# Mutating a minibinder against a SnoaL-like protein

The target is a SnoaL-like protein from Flavobacteriaceae, possibly a single domain of a larger chain. Its binding site consists mainly of β-strands bearing aromatic and aliphatic side chains, bordered by loops and a few helical residues.

Target sequence: MKTLKTTILSAITLLFFSTTTQAQSEVTLDFPNADAALKLAQQYVQGWKDMDVSKLQKNLADKAMIYGLGAGNDSLNVAQHKDFLKESMKTYTYELTSELYLPVKVTNNWNEGEWVLCWGLNTITHKETGKKSPVRYHTAILTENGKEIVGVYYYYDTGDVMRSQGFTITPPGK

Starting binder, 73 residues in three helices: EYLSLSDKITPKELEEIYEEYGDMVMRYYEDNLDDRQIEFFLIILKAMEQKIDELREEVGDDDYVPVREAVSR

Folding the sequences together gives this model.
């Protein structure tokens, strides 16, 4: 545990210094749009809690992109995101709990922007079988001007979800 | 019975999430992260470290703070 933390921080810090200027802070937690960005993220997550496609779509900018939903849904535009949600909600329900939000502003970096980092537990239930799959997730939400979501980046293990629901995982492209 | 939602967190709990996130980054790094994704994860880890340090200046490791106050400053 300490060894992994130290190794990650050491390796990551060296790489980070190799790609950025030494003089500038690249992360700011107390930035003017922080509260507005947080609200956008909370409203998006509330859409999942309510299983409400309209709420999930409401604050997405027309140009928004959604990444990391897996199973051929690695990159979705707003219309594709809407279709994914409608289809997924036919089979599964979602119960999100233990949310933690962290607004951050990134500067001097090709990932620059006003982000809200979200962690939590998503308990996914198959409607027909009733089988529950608790999945810890991380989602990074990119906001713009405190008014719109322009990117949503999902990180969760879709293989663990499929195995807990009784599916067999086959490697892709074979 | 029901999943309790906590709107409070300790600095120790936030550090545990940081370590779990770091483990996830290492798995992704070994497999197929590009430079942009690695740099983004570095930024996330740095932001969490800064928040942990801020909280530890204000409270003890086992003292709860409201999550909303911890992030909306």
């Amino acid at each position: 545990m300490k060894t992994l933390k130290t190794t990650i921080l050491s390796a990551i810090t060296l790489l980070f210094f190799s790609t950025t200027t030494q003089a500038q802070s690249e992360v700011t937690l107390d930035f003017p749009n922080a509260d507005a960005a947080l609200k956008l993220a909370q409203q998006y997550v509330q859409g999942w809690k309510d299983m409400d496609v309209s709420k999930l779509q409401k604050n997405l900018a027309d140009k928004a992109m959604i990444y990391g939903l897996g199973a051929g849904n690695d990159s979705l535009n707003v219309a594709q995101h809407k279709d994914f949600l409608k289809e997924s909600m036919k089979t599964y329900t979602y119960e999100l709990t233990s949310e933690l939000y962290l607004p951050v502003k990134v500067t001097n970096n090709w990932n620059e922007g006003e982000w809200v980092l979200c962690w939590g537990l998503n308990t996914i239930t198959h409607k027909e079988t009733g089988k529950k799959s608790p999945v810890r997730y991380h989602t990074a939400i990119l906001t713009e001007n405190g008014k719109e979501i322009v990117g949503v980046y999902y990180y969760y293990d879709t293989g663990d979800v499929m195995r807990s629901q009784g599916f067999t995982i086959t490697p892709p492209g074979k | 019975e029901y999943l309790s939602l906590s709107d409070k967190i300790t600095p120790k709990e936030l550090e545990e999430i940081y370590e779990e996130y770091g483990d996830m980054v290492m798995r992704y790094y070994e497999d197929n992260l590009d430079d942009r994704q690695i740099e983004f994860f570095l930024i996330i880890l740095k932001a969490m470290e800064q928040k942990i340090d801020e909280l530890r200046e204000e409270v003890g490791d086992d003292d709860y703070v409201p999550v909303r106050e911890a992030v909306s400053r």

All structures and effects reported here were computed, not measured.

At the start, the binder's second helix made many of the contacts, with Phe40, Ile44 and Met48 resting against target Trp115, Leu117 and Trp119, respectively. Each candidate was made from, and compared with, the best design so far, called the parent sequence.

## E19K

When E19K was introduced, the predicted complex was about as tight as before. Binder Glu19, in the first helix, had only grazed target Lys5, and lysine found no lasting partner. Although the binder shifted, charge seemed to matter little at this peripheral position. The parent sequence was retained.

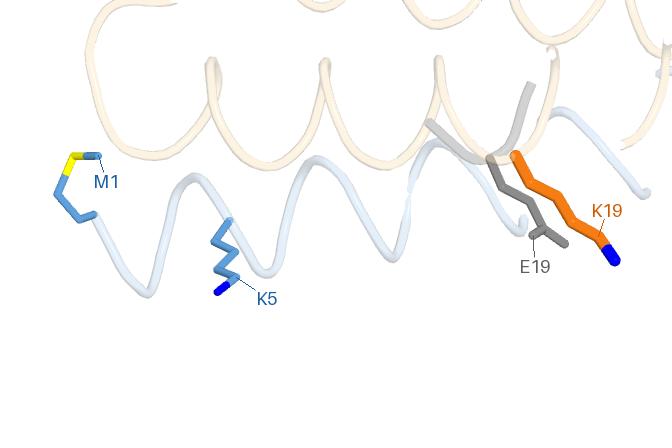
E19K beside target Met1 and Lys5, with the old side chain gray, the new one orange and target residues blue. Only one of the repeated predictions is pictured each time, with dashes for its possible hydrogen bonds; the text follows the consensus of the predictions, so the two can differ.

## R73K

Predicted binding after R73K was essentially the same. The binder's terminal arginine had brushed target Asp30, while lysine kept the positive charge but made no consistent contact. Little was apparently at stake here, and the mutation was dropped.

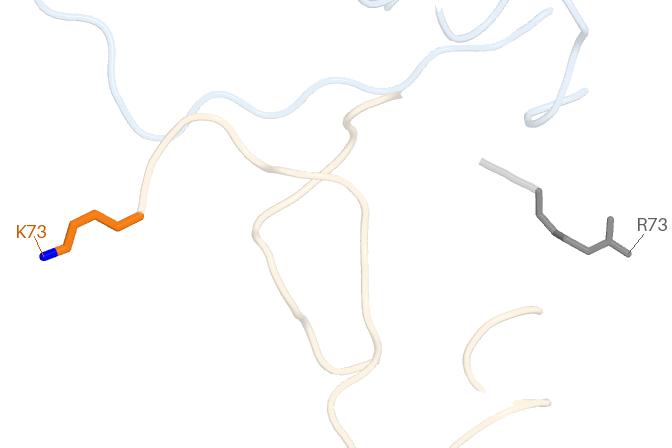
R73K, with the old binder laid onto the new pose and no target residue close enough to draw.

## Y28V + S72T

Following Y28V + S72T, the binder was expected to hold the target more tightly. In the first helix, Tyr28 had skimmed target Tyr155 and Tyr156, whereas the smaller valine settled against target Asp157. The binder repositioned, its Tyr29 hydrogen-bonded to the backbone of target Tyr156, and its second helix gained contacts with target Glu26 and Val27.

Neither serine nor threonine at binder position 72 touched the target steadily. That makes position 28 the likelier contributor, but the mutations were not tested separately. Both entered the parent sequence.

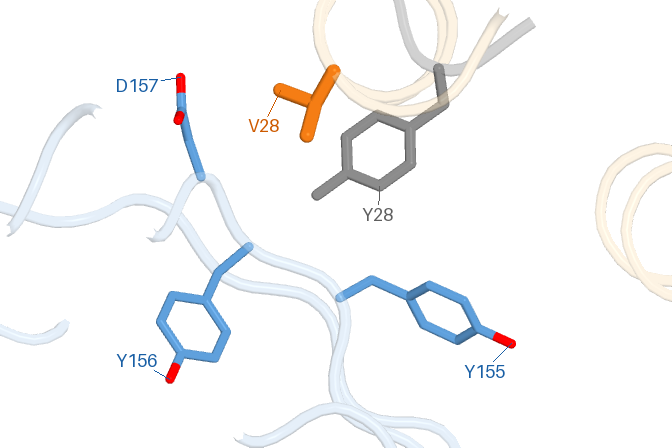
Y28V with target Tyr155, Tyr156 and Asp157.

## A47I + M48L

A47I + M48L, compared with the parent sequence, was predicted to reduce affinity sharply. In the second helix, Ala47 had sat against target Val104 and Met48 against target Trp119. The candidate could not be placed reliably, so its new contacts are unknown. Isoleucine may have crowded a space suited to alanine, or leucine may have lacked methionine's reach. Both were discarded.

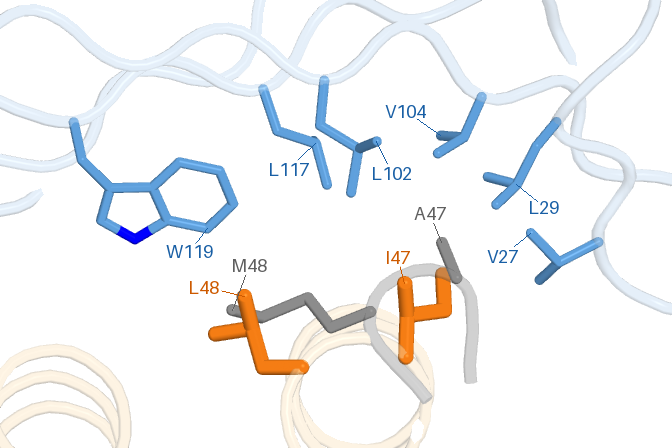
A47I + M48L with target Val27, Leu29, Leu102, Val104, Leu117 and Trp119.

## I44V

When I44V was introduced, the modelled complex became tighter. Ile44, in the middle of the second helix, had contacted target Leu117 and His138. Valine kept Leu117 and met Trp119 in place of His138, while binder Val71 gained contacts with target Leu100 and Tyr101. Removing one carbon may have let the helix seat better on the strands while keeping the contact hydrophobic. Val44 was carried forward.

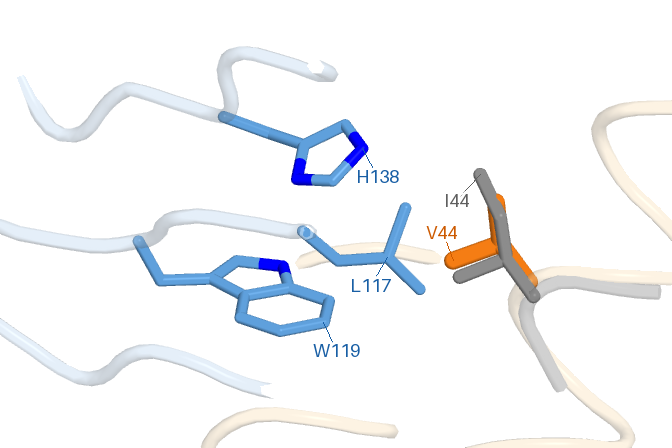
I44V with target Leu117, Trp119 and His138.

## M48E

Binding after M48E was predicted to be stronger. Glutamate lay against target Trp119 just as methionine had, plausibly because its two methylene groups can cover part of an aromatic ring while the carboxylate stays solvated.

That shared contact does not itself explain the gain. Elsewhere, binder Tyr2 acquired packing and a backbone hydrogen bond with target Pro134, and binder Leu14 replaced Ile9 against target Leu100, although the first helix lost contacts with target Trp119 and His138. Glu48 joined the parent sequence.

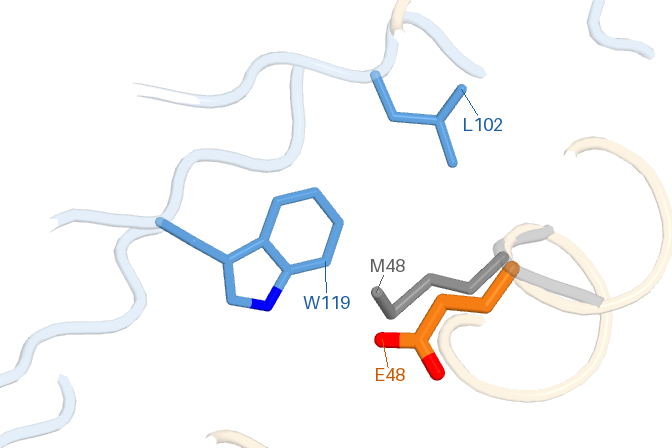
M48E with target Leu102 and Trp119.

## E49L

Following E49L, the binder was expected to bind far less tightly. Glu49, in the second helix, had made only glancing contact with target Phe16, and the leucine candidate yielded no trustworthy arrangement of the complex. So faint a contact does not account for so large a loss. Glutamate stayed.

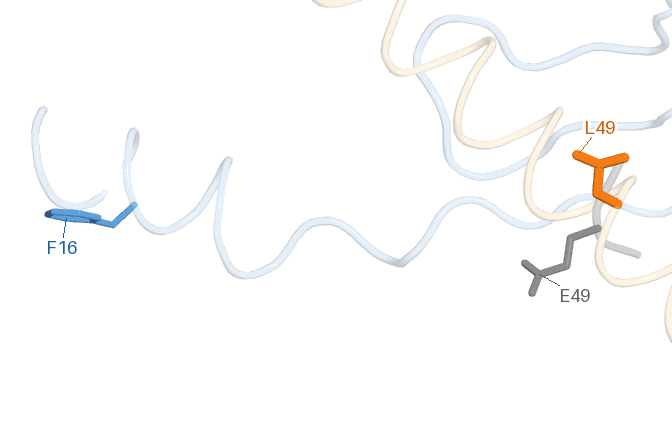
E49L with target Phe16.

## E48N

E48N, compared with the parent sequence, was predicted to weaken affinity greatly. Where glutamate had rested on target Trp119, asparagine scarcely reached that ring or target Leu102. The binder moved, and its Tyr2 lost hold of target Leu121 and Pro134. Asparagine is one methylene shorter, uncharged and less favorable in a helix, any of which could have contributed. It was not kept.

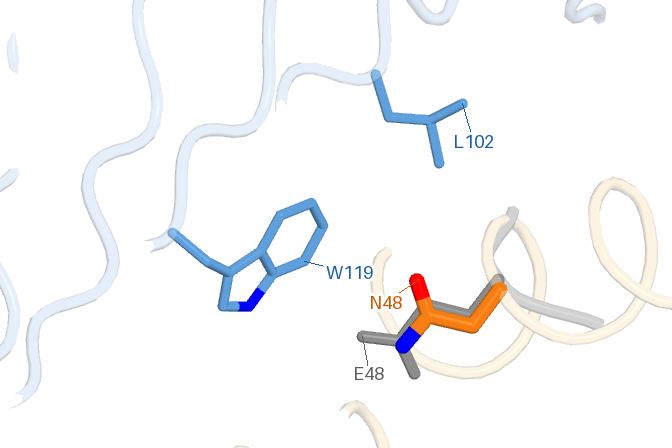
E48N with target Leu102 and Trp119.

## Q37E

When Q37E was introduced, the predicted strength of the complex hardly changed. Gln37, in the second helix, had lightly touched target Tyr155, and glutamate formed a hydrogen bond with it. A new hydrogen bond need not pay off, since a carboxylate must give up water to make it. The parent sequence kept glutamine.

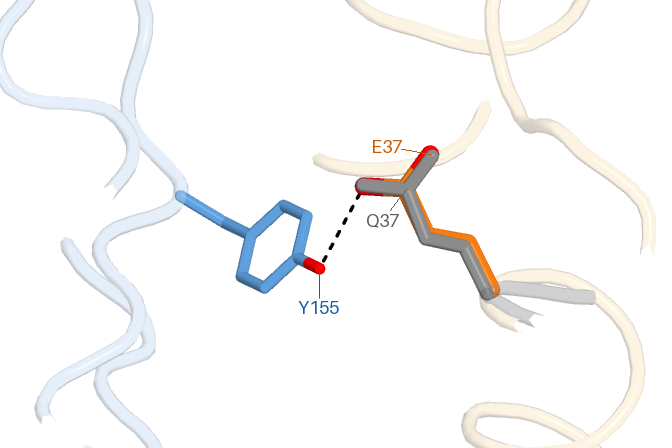
Q37E with target Tyr155.

## V28N

Computed binding after V28N was stronger. Valine had simply leaned on target Asp157. Asparagine preserved that packing and added hydrogen bonds to target Asp157 and Thr158, including the latter's backbone. A small amide, able to donate and accept hydrogen bonds, probably suited this polar edge better than valine or the original bulky tyrosine.

Binder Met24 also reached target Asp157, although binder Arg27 came near the like-charged target Arg136. Asn28 was adopted.

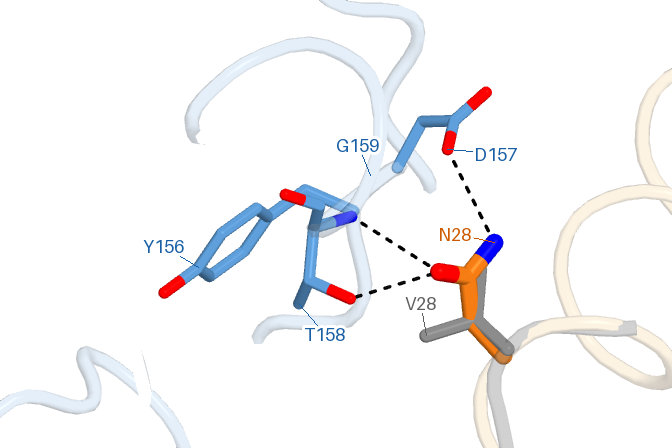
V28N with target Tyr156, Asp157, Thr158 and Gly159.

## E20K

Following E20K, the binder was expected to bind about as tightly as the parent sequence. Glu20, in the first helix, had formed a salt bridge with target Arg136, and lysine made no stable contact. The bridge apparently contributed little, as is common when water competes for both charges. Glu20 remained.

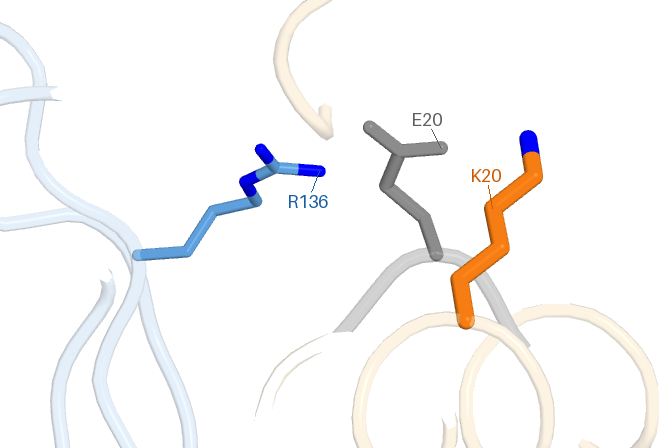
E20K with target Arg136.

## D35G

D35G, compared with the parent sequence, was predicted to preserve affinity. Asp35, near the start of the second helix, had lain against target Trp110, which glycine hardly touched. This side chain thus seemed dispensable, but removing it brought no advantage, and the mutation was set aside.

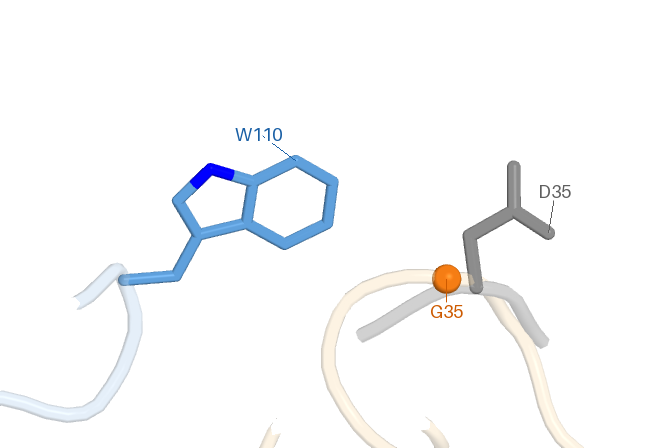
D35G with target Trp110.

## R36Q

When R36Q was introduced, the modelled complex was about equally tight. Like arginine, glutamine at this second-helix position lay along target Trp110 and hydrogen-bonded to target Asn111, including through the binder's backbone. It also added a bond to the Trp110 backbone. A long polar side chain seemed sufficient, with or without a charge. Arg36 was retained.

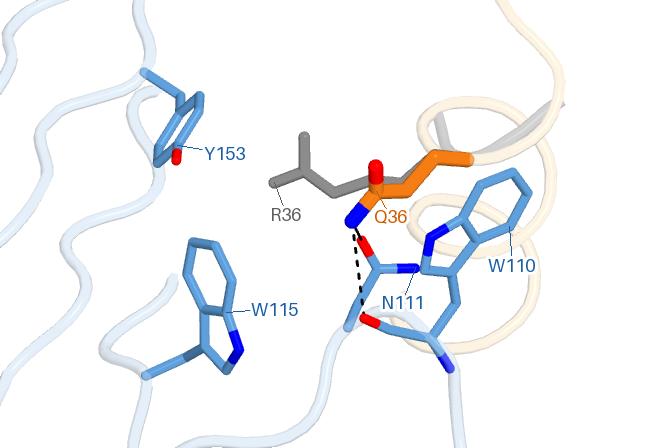
R36Q with target Trp110, Asn111, Trp115 and Tyr153.

## L5Q + D35F

Binding after L5Q + D35F was predicted to be weaker. Leu5, in the binder's N-terminal loop, had nestled against target Ser98 and Leu100 and made a backbone hydrogen bond to Ser98. Glutamine kept none of this. Phenylalanine at position 35 only brushed target Trp110, so the extra ring produced no substantial stacking. Binder Ile43 also lost target Glu26 and Val27. This candidate alone could not show which mutation was responsible, and neither was kept.

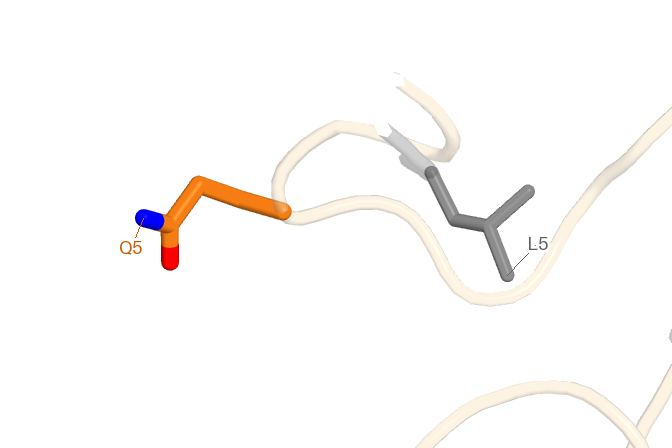
L5Q, with the old binder laid onto the new pose and no target residue close enough to draw.

## E39K

Following E39K, the binder was expected to hold the target much less tightly. Glu39, in the second helix, had loosely bordered the target loop of Asn109, Trp110 and Asn111. Lysine lay against Trp110, but binder Leu5, Leu14 and Met24 lost contacts with target Ser98, Leu100 and Asp157, respectively. A positive charge here may have disturbed the wider fit, possibly through repulsion from binder Arg36 one turn away. The parent sequence stood.

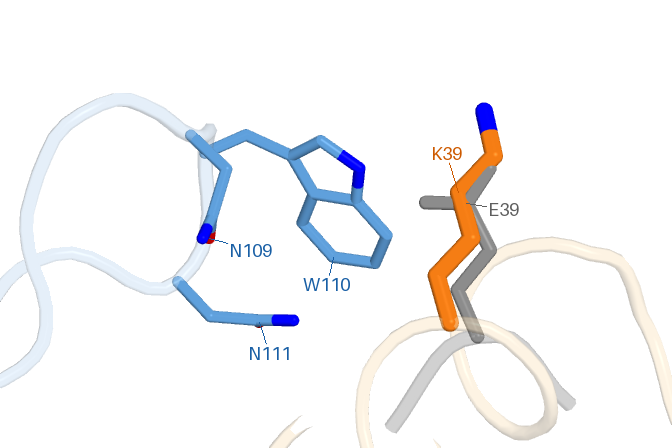
E39K with target Asn109, Trp110 and Asn111.

## R27K + E48S

R27K + E48S, compared with the parent sequence, was predicted to reduce affinity severely. Lysine at first-helix position 27 kept arginine's salt bridge to target Asp157 without the close approach to target Arg136. Serine at position 48, however, fell almost out of reach of target Trp119. The binder shifted, and its Tyr21 lost target Gly120 and Arg136. The resemblance to E48N suggests that shortening residue 48 was costly, though R27K was not tested alone. Both were rejected.

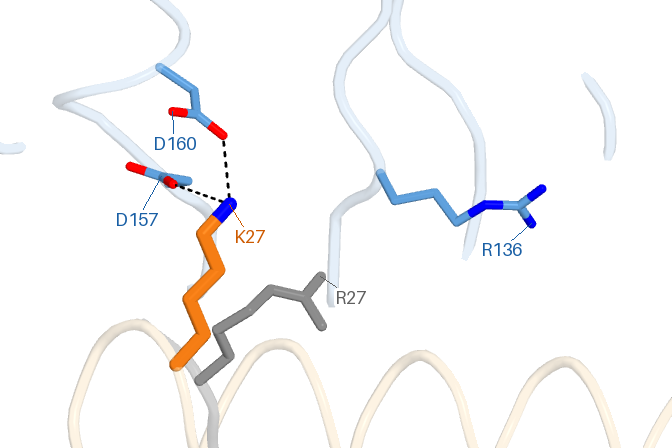
R27K with target Arg136, Asp157 and Asp160.

## L5Q + E39Q

When L5Q + E39Q was introduced, the predicted complex was about as tight as before. Binder Gln5 again gave up target Ser98 and Leu100, while binder Gln39 turned a marginal contact with target Trp110 into packing.

Unless the two effects cancelled, Leu5 was dispensable, which would point to D35F in the earlier pair. Glutamine also met Trp110 as Lys39 had, hinting that lysine's charge was the problem there. Neither mutation was carried forward.

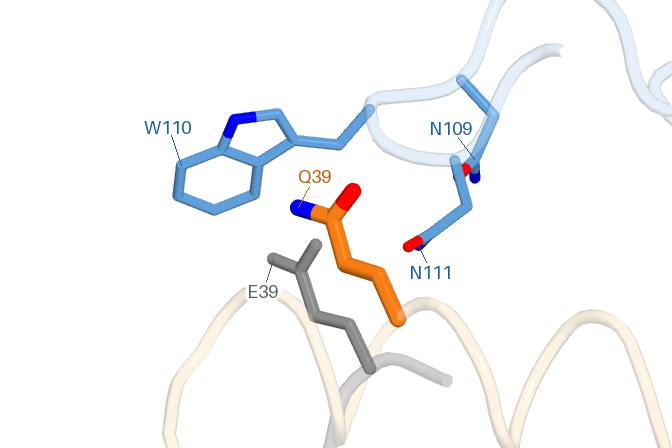
E39Q with target Asn109, Trp110 and Asn111.

## The final design

The best design carried Y28N, I44V, M48E and S72T. It was predicted to bind far more strongly than the starting binder, with a confidently modelled interface.

Final sequence: EYLSLSDKITPKELEEIYEEYGDMVMRNYEDNLDDRQIEFFLIVLKAEEQKIDELREEVGDDDYVPVREAVTR

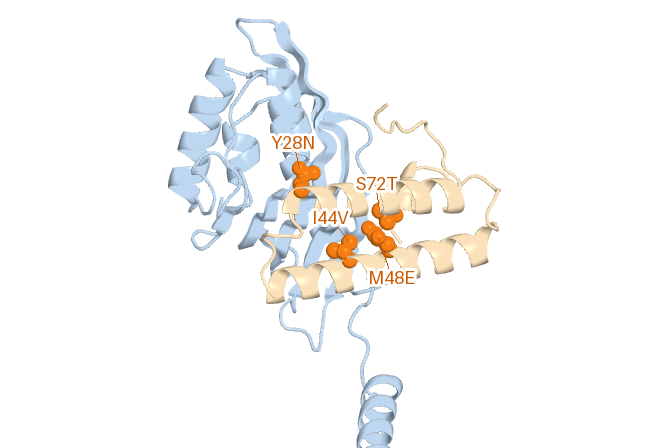
The whole final complex, with the target pale blue, the binder pale orange and side chains that differ from the start as orange spheres.

## What this target wants from a binder

The predictions favor a second helix fitted closely to the target's strands. Binder Phe40 covered target Trp115, Leu117 and Ala140, Phe41 met His138 and Tyr155, and Ile43 met Val27 and Val106, though none of these three was varied. Position 44 favored the compact hydrophobic valine over isoleucine against target Leu117. Position 48 appeared to need a side chain long enough to lie on target Trp119, with glutamate preferred to methionine.

In the first helix, the predictions favor a small hydrogen-bonding residue at position 28, namely asparagine facing target Asp157 and Thr158. Binder Tyr21 and Tyr29, also unvaried, supported this side through hydrogen bonds to the backbones of target Gly120 and Tyr156. Binder positions 19, 20, 35, 36, 37 and 73 each tolerated the single substitution tried there alone.

The predictions argue against asparagine and probably serine at binder position 48, lysine at 39, leucine at 49, and the combination of isoleucine at 47 with leucine at 48. With less certainty, they also disfavor a bulky aromatic residue at 35.